Interviewer: The target is a group 2 family glycosyltransferase from Actinomycetota.

Target sequence: MPAVSVIIPMYNVRPYIEDCLLSLKRQTFGDFEALCVDDGSTDGTLEAARKAGDDDARFSFLSQANAGQSAARNAGIARATGKYIVFLDSDDYYEDRALQTLFERAERDELDDLFFSARTVYEDAEARARYRDDYDDREGIDGVMTGRQLMARFAELDSFCVSPALQFVRRGFLEESGIRFYEGIVHEDNLFTCLMLAAAPRAAFLNEPLYVRRVRAGSTMTEAREMRHVYGHFKAAYELEAWLRAHAGECSEEFVRALVRHVAFCYDRAAFDALSFDEARLDACAAGLVPEEGASFRLHVMEHARETEGIRKEYLESTTYRVGRAIMALPCRLKERFGR

Starting minibinder: MVPRKELKESIKLQKEVIQLIKKDKGELTLEEKEFIIEEINELIDLMEEYLKENPSPDDDEEITDEEFLEEVGEGLWRIKHLVEKYAGENLEV

Backbone model:
Amino acid sequence: MPAVSVIIPMYNVRPYIEDCLLSLKRQTFGDFEALCVDDGSTDGTLEAARKAGDDDARFSFLSQANAGQSAARNAGIARATGKYIVFLDSDDYYEDRALQTLFERAERDELDDLFFSARTVYEDAEARARYRDDYDDREGIDGVMTGRQLMARFAELDSFCVSPALQFVRRGFLEESGIRFYEGIVHEDNLFTCLMLAAAPRAAFLNEPLYVRRVRAGSTMTEAREMRHVYGHFKAAYELEAWLRAHAGECSEEFVRALVRHVAFCYDRAAFDALSFDEARLDACAAGLVPEEGASFRLHVMEHARETEGIRKEYLESTTYRVGRAIMALPCRLKERFGR
Amino acid sequence: MVPRKELKESIKLQKEVIQLIKKDKGELTLEEKEFIIEEINELIDLMEEYLKENPSPDDDEEITDEEFLEEVGEGLWRIKHLVEKYAGENLEV
């Protein structure tokens, strides 16, 4: 049995998959299996992945009809035989010592869930100008603690990150917990990571940028304005709120506050994105849910969006005039606020 | 009235704002930074797409596309709202 199972979900990443998989061949730690799960790619990703594997016996290739990243990750978990599991997004890659460093720390401290950091590589100057947040700026946290304590520390430091790709997990713990990625939604990482922290007996944070995120200019907010994003954030928040209702009495005040903060953030994301949809569309979504869930959707998404709508409409009332003043004034004010 | 040159300058300033938010310590969570930066990038994308689809050598030309200006206004409000919510300050913009 290998020491580590690396799970690599793949969907239409032909340009990046070779670098991703070659980073595994470069690892200073060789005792791993790579479980490449093709989620129905149509751009030659699976073929490129097989070529990059080049008959290396550590690589296994699975294929499924497109069912989403959660389903692909769960399929990898089901096939994993390693003592530890780690997730590698197919458009990213590892530093050469990543698996060795993670394995040694997890073995030394008998960890169930080891969190770590990433650094960012930019395709060009435009990507750098538009960069999404850099996880290697996080403050370190020393020692071994429960996952609940670790989440409270992340919240205290304003450094909580939901990415499963920044977790190195003992497979036995994952099996015992029964935790899996919620299938059929996006933003499921919010649910997965919080549940892992809520359950993990021995957790730690290794603040080393072992994971390399690849960033390119060209992302659009069109994806953020689809109904599936509204529902995905809502569903994660709804399930975590239900968990809190069932378990808060056995949790520290610090952990409860940290989890409540994250639940509120997910509801805020859902309600904010909901402003892009008319009430009939939102009502149809709520009506399609089980009554309790639908009532929650109406409260946390629709009512919140409705309360904000008045303020939004008032601001936009003189759009032509206001844009002529705000197009320069807003960025200048933000530079003042964040440039202190 | 929005001259073409102001659209271009606003894009430049917004990219500078992104860099400042990335370096912010202790005032925003990582997730709040990511959310705000996503909205700024959406507005930049909208503005850059307009310039690409409507090329002109005249930087003093006023933009008259009402639908585009409405979308810009929406983007400006989204950014303002999130910053006020998470950074705790009324921007009055």

Designer: Every structure, gain, loss and tie here is computed rather than measured.

Interviewer: The first binder mutant combines phenylalanine 35 to glutamate, tryptophan 77 to phenylalanine and arginine 78 to lysine. All three original residues touch target Phe272, with Trp77 also reaching target Arg312 and Tyr315. Does this make association less stable?

Designer: Yes, it is predicted to be far less stable, so the starting design stays. No reliable pose emerges, leaving the new contacts unknown. Disturbing three neighbors of target Phe272 at once may remove too much packing.

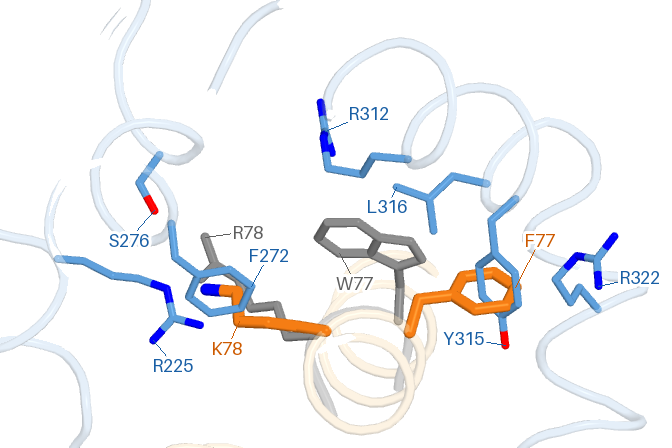
Tryptophan 77 to phenylalanine and arginine 78 to lysine are overlaid on the earlier pose near target Phe272 and Tyr315, with old side chains gray, new ones orange and target residues blue. Here and below, any dashes link polar atoms that lie close in one sampled model; some don't hold up in repeat predictions, and the text doesn't count them.

Interviewer: Next come glutamate 27 to glycine and glutamate 42 to phenylalanine. Loop residue Glu27 forms a salt bridge with target Arg337, while Glu42 in helix 2 grazes target Thr222 and Arg225. Does this mutant bind more tightly?

Designer: Yes, more tightly by prediction, making it the best design so far. Gly27 gives up the bridge, but Phe42 rests against target Arg225, and binder Glu32 pairs with target Arg261. An aromatic ring suits arginine's flat charged group, though a more flexible loop could also contribute.

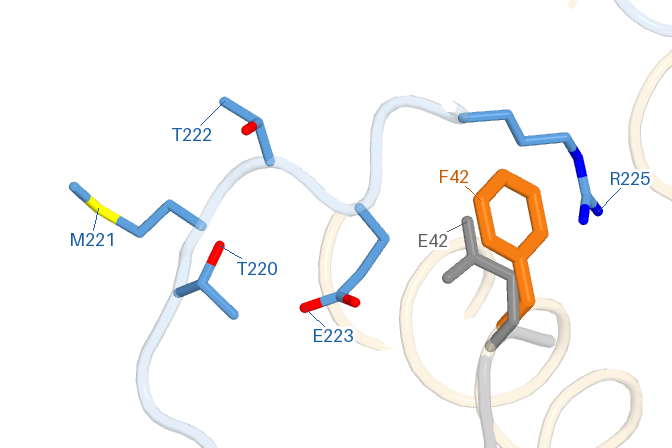
Glutamate 42 to phenylalanine is shown near target Thr222 and Arg225.

Interviewer: Take serine 10 to alanine, lysine 22 to arginine and lysine 80 to phenylalanine. In helix 1, Ser10 hydrogen-bonds to the backbone of target Ile327, and Lys22 to target Tyr122. Lys80, in helix 3, lies against target Tyr315 and Leu330. Harmful or helpful?

Designer: Neither; the prediction is roughly neutral, and none is kept. Arg22 gains a salt bridge to target Asp133, while Ala10 loses its hydrogen bond and Phe80 loses target Tyr315. These effects may cancel.

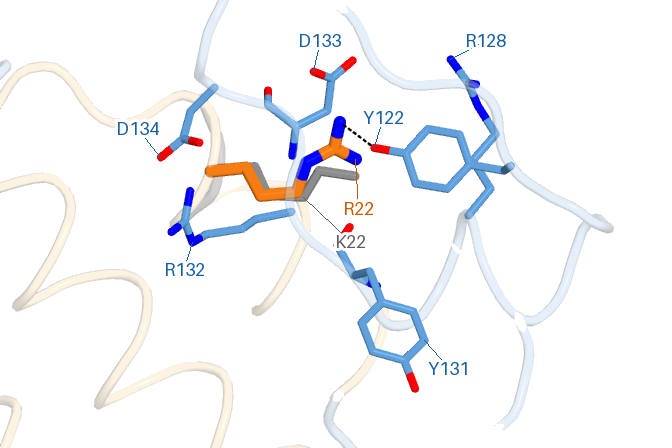
Lysine 22 to arginine is shown near target Tyr122 and Asp133.

Interviewer: Would aspartate 45 to methionine with tryptophan 77 to glutamine be worth keeping? Asp45 in helix 2 pairs with target Arg130, and Trp77 in helix 3 nestles among target Phe272, Leu275, Thr308, Arg312 and Tyr315.

Designer: No, predicted binding declines sharply. Met45 trades the salt bridge for contact with target Met221, and Gln77 retains only target Tyr315. Glutamine probably cannot fill the space of the broad indole ring, although either substitution could hurt.

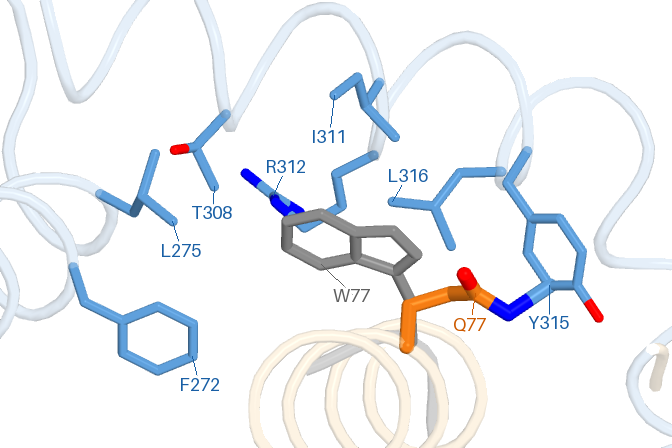
Tryptophan 77 to glutamine is shown among target Phe272, Arg312 and Tyr315.

Interviewer: Would serine 10 to valine, lysine 22 to tryptophan and tryptophan 77 to glutamate improve our hit? The current residues touch target Ile327, Tyr122 and the Phe272 pocket, respectively.

Designer: No, they are a large predicted setback. Val10 has no lasting contact, Trp22 lies along target Arg132 to Asp134, and Glu77 touches only target Tyr315. The vacated pocket is again a suspect, along with lost helix 1 packing on target Met328.

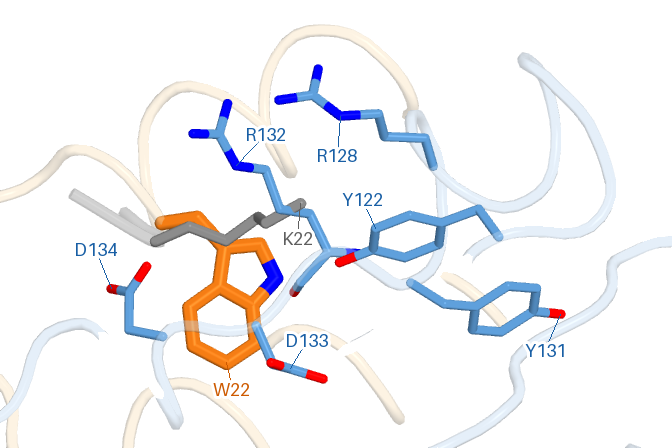
Lysine 22 to tryptophan is shown beside target Arg132, Asp133 and Asp134.

Interviewer: Consider glycine 27 to glutamate, threonine 29 to serine and glutamate 39 to glutamine. The two loop residues skim target Asp158 and Arg261, while Glu39 in helix 2 bridges to target Arg225 but sits near target Asp273. Is association less stable?

Designer: No, computed stability is about the same, so the design stays unchanged. Glu27 regains target Arg337, and Ser29 meets target Asp158. Gln39 keeps its contact with target Phe272 while shedding both an attraction and a repulsion, plausibly an even trade.

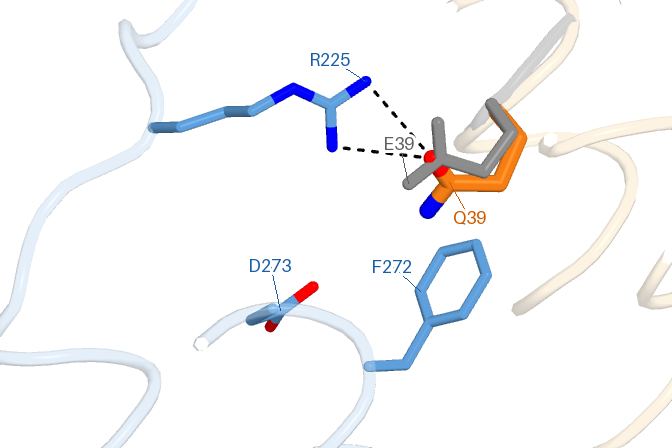
Glutamate 39 to glutamine is shown with target Arg225, Phe272 and Asp273.

Interviewer: What about glutamine 14 to phenylalanine, aspartate 24 to glutamate and glutamate 31 to serine? Gln14 in helix 1 touches target Pro331, loop residue Asp24 meets target Arg337 and Phe338, and Glu31 in helix 2 touches target Phe265. Is binding tighter?

Designer: Yes, it is predicted to be tighter, and this becomes the best design so far. Glu24 and Ser31 keep the same partners, while Phe14 covers target Leu330 as well as Pro331. Burying more of that hydrophobic helix is a plausible reason, but no substitution is isolated.

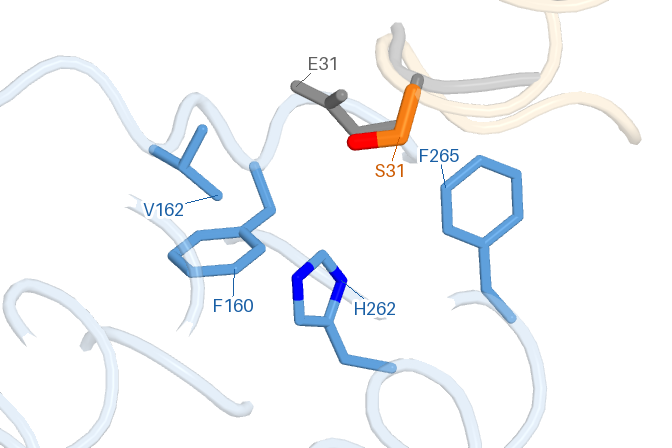
Glutamate 31 to serine is shown near target His262 and Phe265.

Interviewer: Are serine 10 to leucine, leucine 20 to methionine and aspartate 45 to tyrosine harmful or helpful? Ser10 bonds to target Ile327, Leu20 in helix 1 touches target Lys335, Phe338 and Gly339, and Asp45 pairs with target Arg130.

Designer: Harmful in the prediction, so they are dropped. Leu10 spreads over target Ile327, Met328 and Pro331, Met20 loses target Gly339, and Tyr45 meets target Met221 and Thr222. The extra packing apparently fails to repay the lost hydrogen bond and salt bridge.

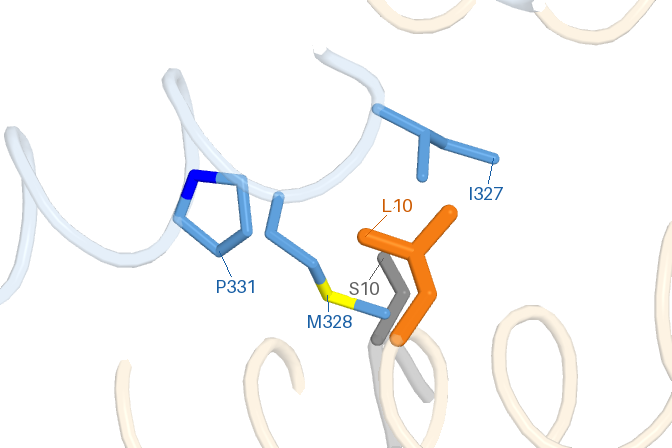
Serine 10 to leucine is shown against target Ile327, Met328 and Pro331.

Interviewer: Would leucine 13 to lysine, phenylalanine 42 to lysine and aspartate 45 to serine be worth adopting? Leu13 in helix 1 covers target Met328 and Pro331; the others meet target Arg225 and Arg130, respectively.

Designer: No, expected binding declines. Lys13 keeps its packing but approaches target Lys335, Lys42 sits near target Arg225, and Ser45 offers target Arg130 only a hydrogen bond. Making the binder more positive probably suits these basic patches poorly.

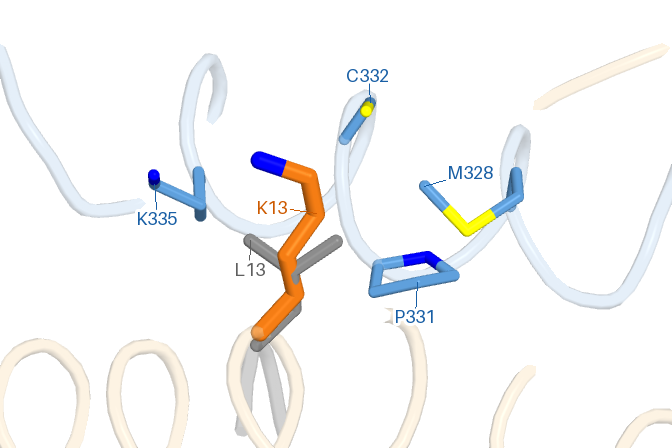
Leucine 13 to lysine is shown near target Met328, Pro331 and Lys335.

Interviewer: Would tryptophan 77 to glutamine with alanine 87 to tyrosine be an improvement? Trp77 fills the target's Phe272 pocket, while Ala87, at the end of helix 3, just brushes target Arg337 and Phe338.

Designer: No, this is a major computed setback. Tyr87 now lies against both those residues, but Gln77 again keeps only target Tyr315. Every mutant replacing Trp77 fares far worse, which suggests its ring matters, though it is never changed alone.

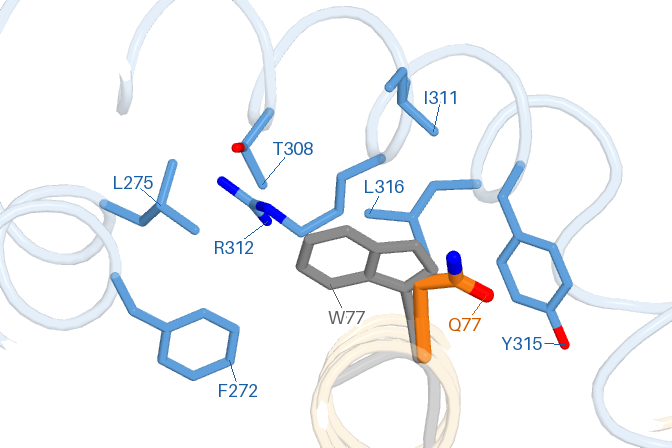
Tryptophan 77 to glutamine is shown with target Phe272, Leu275 and Tyr315.

Interviewer: Glu32 in helix 2 pairs with target Arg261 and leans on target Phe265. Does glutamate 32 to asparagine make association less stable?

Designer: No, modelled association becomes more stable, giving a new best design so far. Asn32 loses the bridge and hardly reaches target Phe265, so its own contacts don't explain the gain. The binder may settle differently, since its Leu13, Val72 and Val93 pick up target Lys335, Ile327 and Tyr315, respectively.

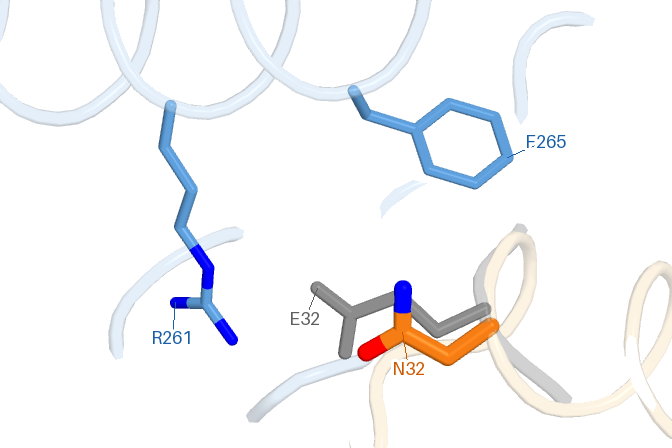
Glutamate 32 to asparagine is shown beside target Arg261 and Phe265.

Interviewer: Binder Lys80 lies against target Tyr315 and Leu330. Does lysine 80 to serine give tighter binding?

Designer: No, predicted binding is weaker, so lysine stays. Ser80 touches only target Leu330. Lysine's long carbon chain probably provides a reach to target Tyr315 that serine lacks. Phenylalanine also lost that contact in a neutral mutant, however, so overall bulk may matter too.

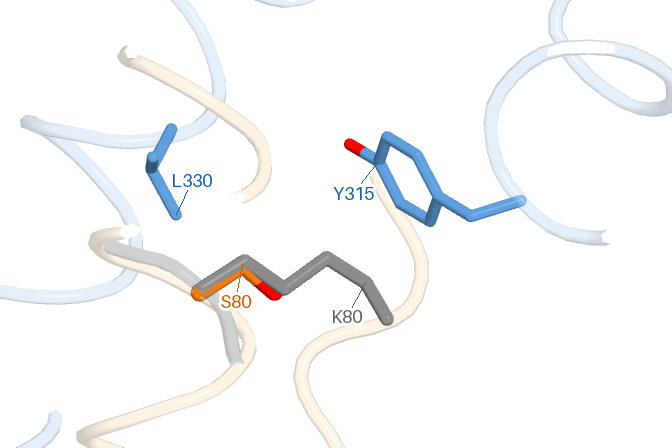
Lysine 80 to serine is shown with target Tyr315 and Leu330.

Interviewer: Now take leucine 28 to phenylalanine, lysine 33 to serine and phenylalanine 42 to tyrosine. Loop residue Leu28 touches target Phe338, Lys33 in helix 2 grazes target Arg132, and Phe42 rests on target Arg225. Harmful or helpful?

Designer: Very harmful by prediction, and none is kept. Phe28 retains its partner, Ser33 has no persistent contact, and Tyr42 adds target Thr222 and a hydrogen bond to the backbone of target Glu223. Those contacts don't explain the drop; lost packing at binder Val83 and Tyr86 may contribute.

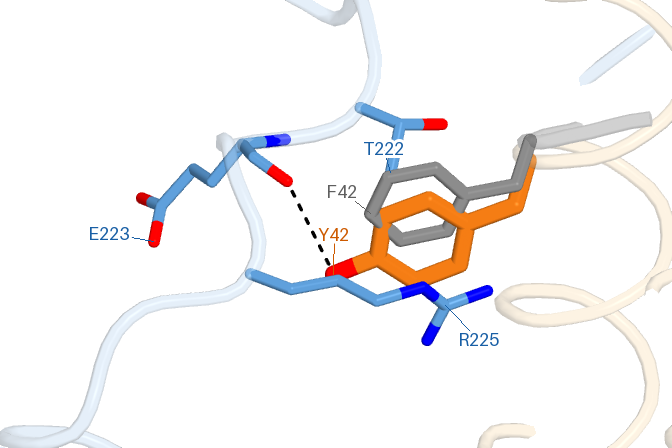
Phenylalanine 42 to tyrosine is shown near target Thr222, Glu223 and Arg225.

Interviewer: Would lysine 15 to leucine with phenylalanine 35 to valine be worth keeping? Lys15 in helix 1 pairs with target Glu126, and Phe35 in helix 2 spans target Phe265, Arg269 and Phe272.

Designer: No, computed binding falls steeply. Leu15 touches target Ala129 and Arg130 but cannot form the salt bridge, and the shorter Val35 no longer reaches target Phe272. Either loss could be responsible.

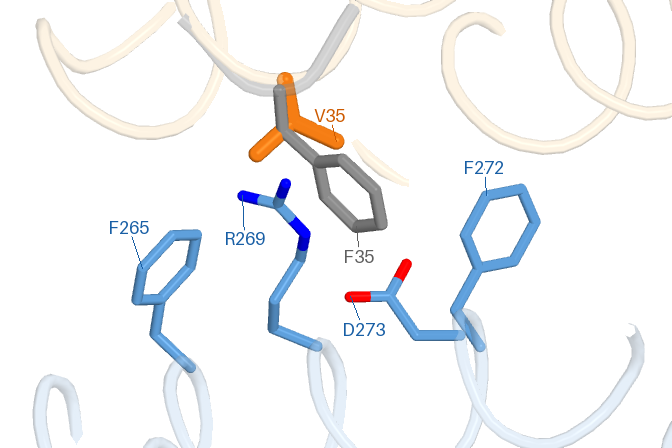
Phenylalanine 35 to valine is shown among target Phe265, Arg269 and Phe272.

Interviewer: Would leucine 7 to tryptophan with lysine 22 to arginine improve our hit? Leu7 in helix 1 skims target Ile327, while Lys22 lies on target Tyr131 and Arg132 and now pairs with target Asp133.

Designer: No, the prediction is a large setback. Trp7 meets target Val323 and Ile327, while Arg22 keeps the bridge but nears target Arg128. Arg22 also appeared in a neutral mutant, so I suspect the bulky tryptophan, or a charge repulsion that arises only in this setting.

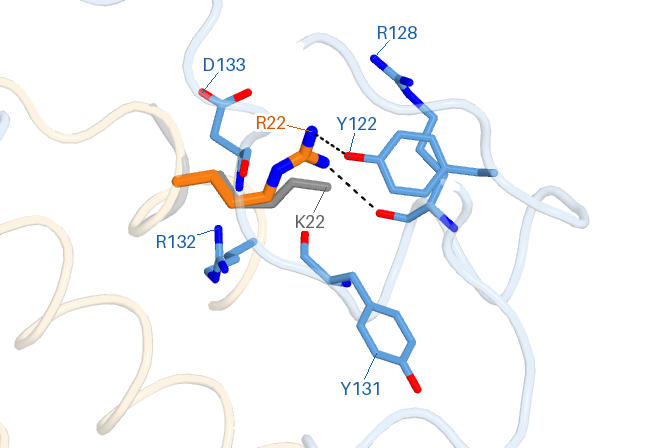
Lysine 22 to arginine is shown near target Arg128, Tyr131 and Asp133.

Interviewer: Consider lysine 25 to isoleucine, isoleucine 79 to valine and leucine 82 to phenylalanine. Loop residue Lys25 holds target Asp137 by a salt bridge and a hydrogen bond. In helix 3, Ile79 touches target Leu330, and Leu82 touches target Phe272. Is association less stable?

Designer: Yes, far less stable in the model, so these are dropped. Val79 and Phe82 keep their partners, but Ile25 loses its hold. That missing polar anchor is a likely cause, though the resized helix 3 residues may also fit less well.

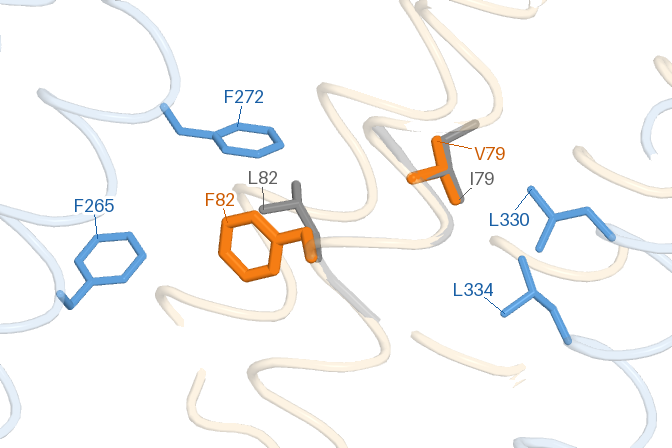
Isoleucine 79 to valine and leucine 82 to phenylalanine are shown near target Phe272 and Leu330.

Interviewer: What about phenylalanine 35 to glutamate alone, replacing the ring that spans target Phe265, Arg269 and Phe272? Does this mutant bind more tightly?

Designer: No, it is predicted to bind far less tightly, so phenylalanine stays. Glu35 forms a salt bridge with target Arg269 but leaves both target phenylalanines. A charge pair seems a poor replacement for aromatic packing here.

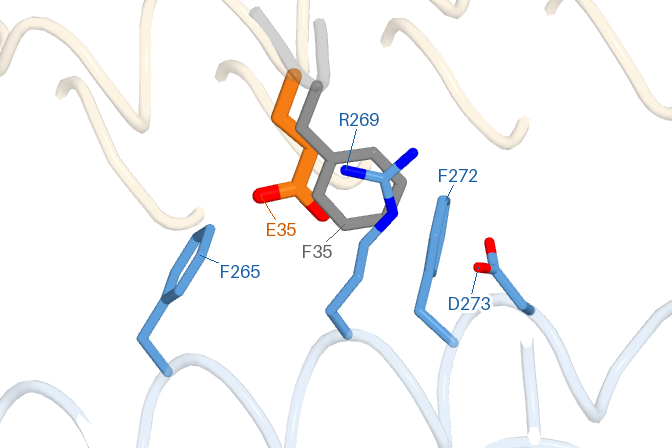
Phenylalanine 35 to glutamate is shown with target Phe265, Arg269 and Phe272.

Interviewer: Which design is best overall?

Designer: The one carrying glutamine 14 to phenylalanine, aspartate 24 to glutamate, glutamate 27 to glycine, glutamate 31 to serine, glutamate 32 to asparagine and glutamate 42 to phenylalanine. Its predicted binding is far better than the starting design's, and its interface is modelled with confidence.

Final sequence: MVPRKELKESIKLFKEVIQLIKKEKGGLTLSNKEFIIEEINFLIDLMEEYLKENPSPDDDEEITDEEFLEEVGEGLWRIKHLVEKYAGENLEV

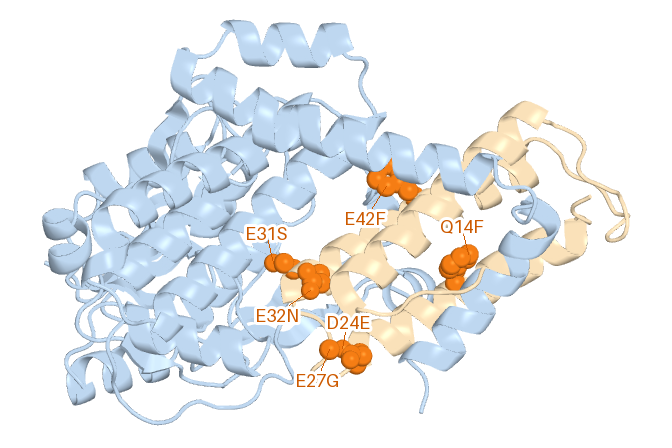
The final complex is shown with the target pale blue, the binder pale orange and side chains that differ from the start as orange spheres.

Interviewer: So what does this target want from a binder?

Designer: The predictions favor large aromatics around target Phe272: binder Phe35, supported by a single substitution, and Trp77, supported by several combined ones. They prefer lysine to serine at binder position 80, and asparagine to glutamate at 32.

With less certainty, they favor hydrophobic binder residues at 13 and 14 against the target helix around Pro331, and Phe42 against target Arg225. They also favor keeping binder Ser10's hydrogen bond and the charge pairs from binder Lys15, Lys25 and Asp45 to target Glu126, Asp137 and Arg130, respectively.

They argue against shrinking the aromatic anchors or making them polar, adding positive charge beside target Arg225 or Lys335, and adding bulk merely because it creates new contacts.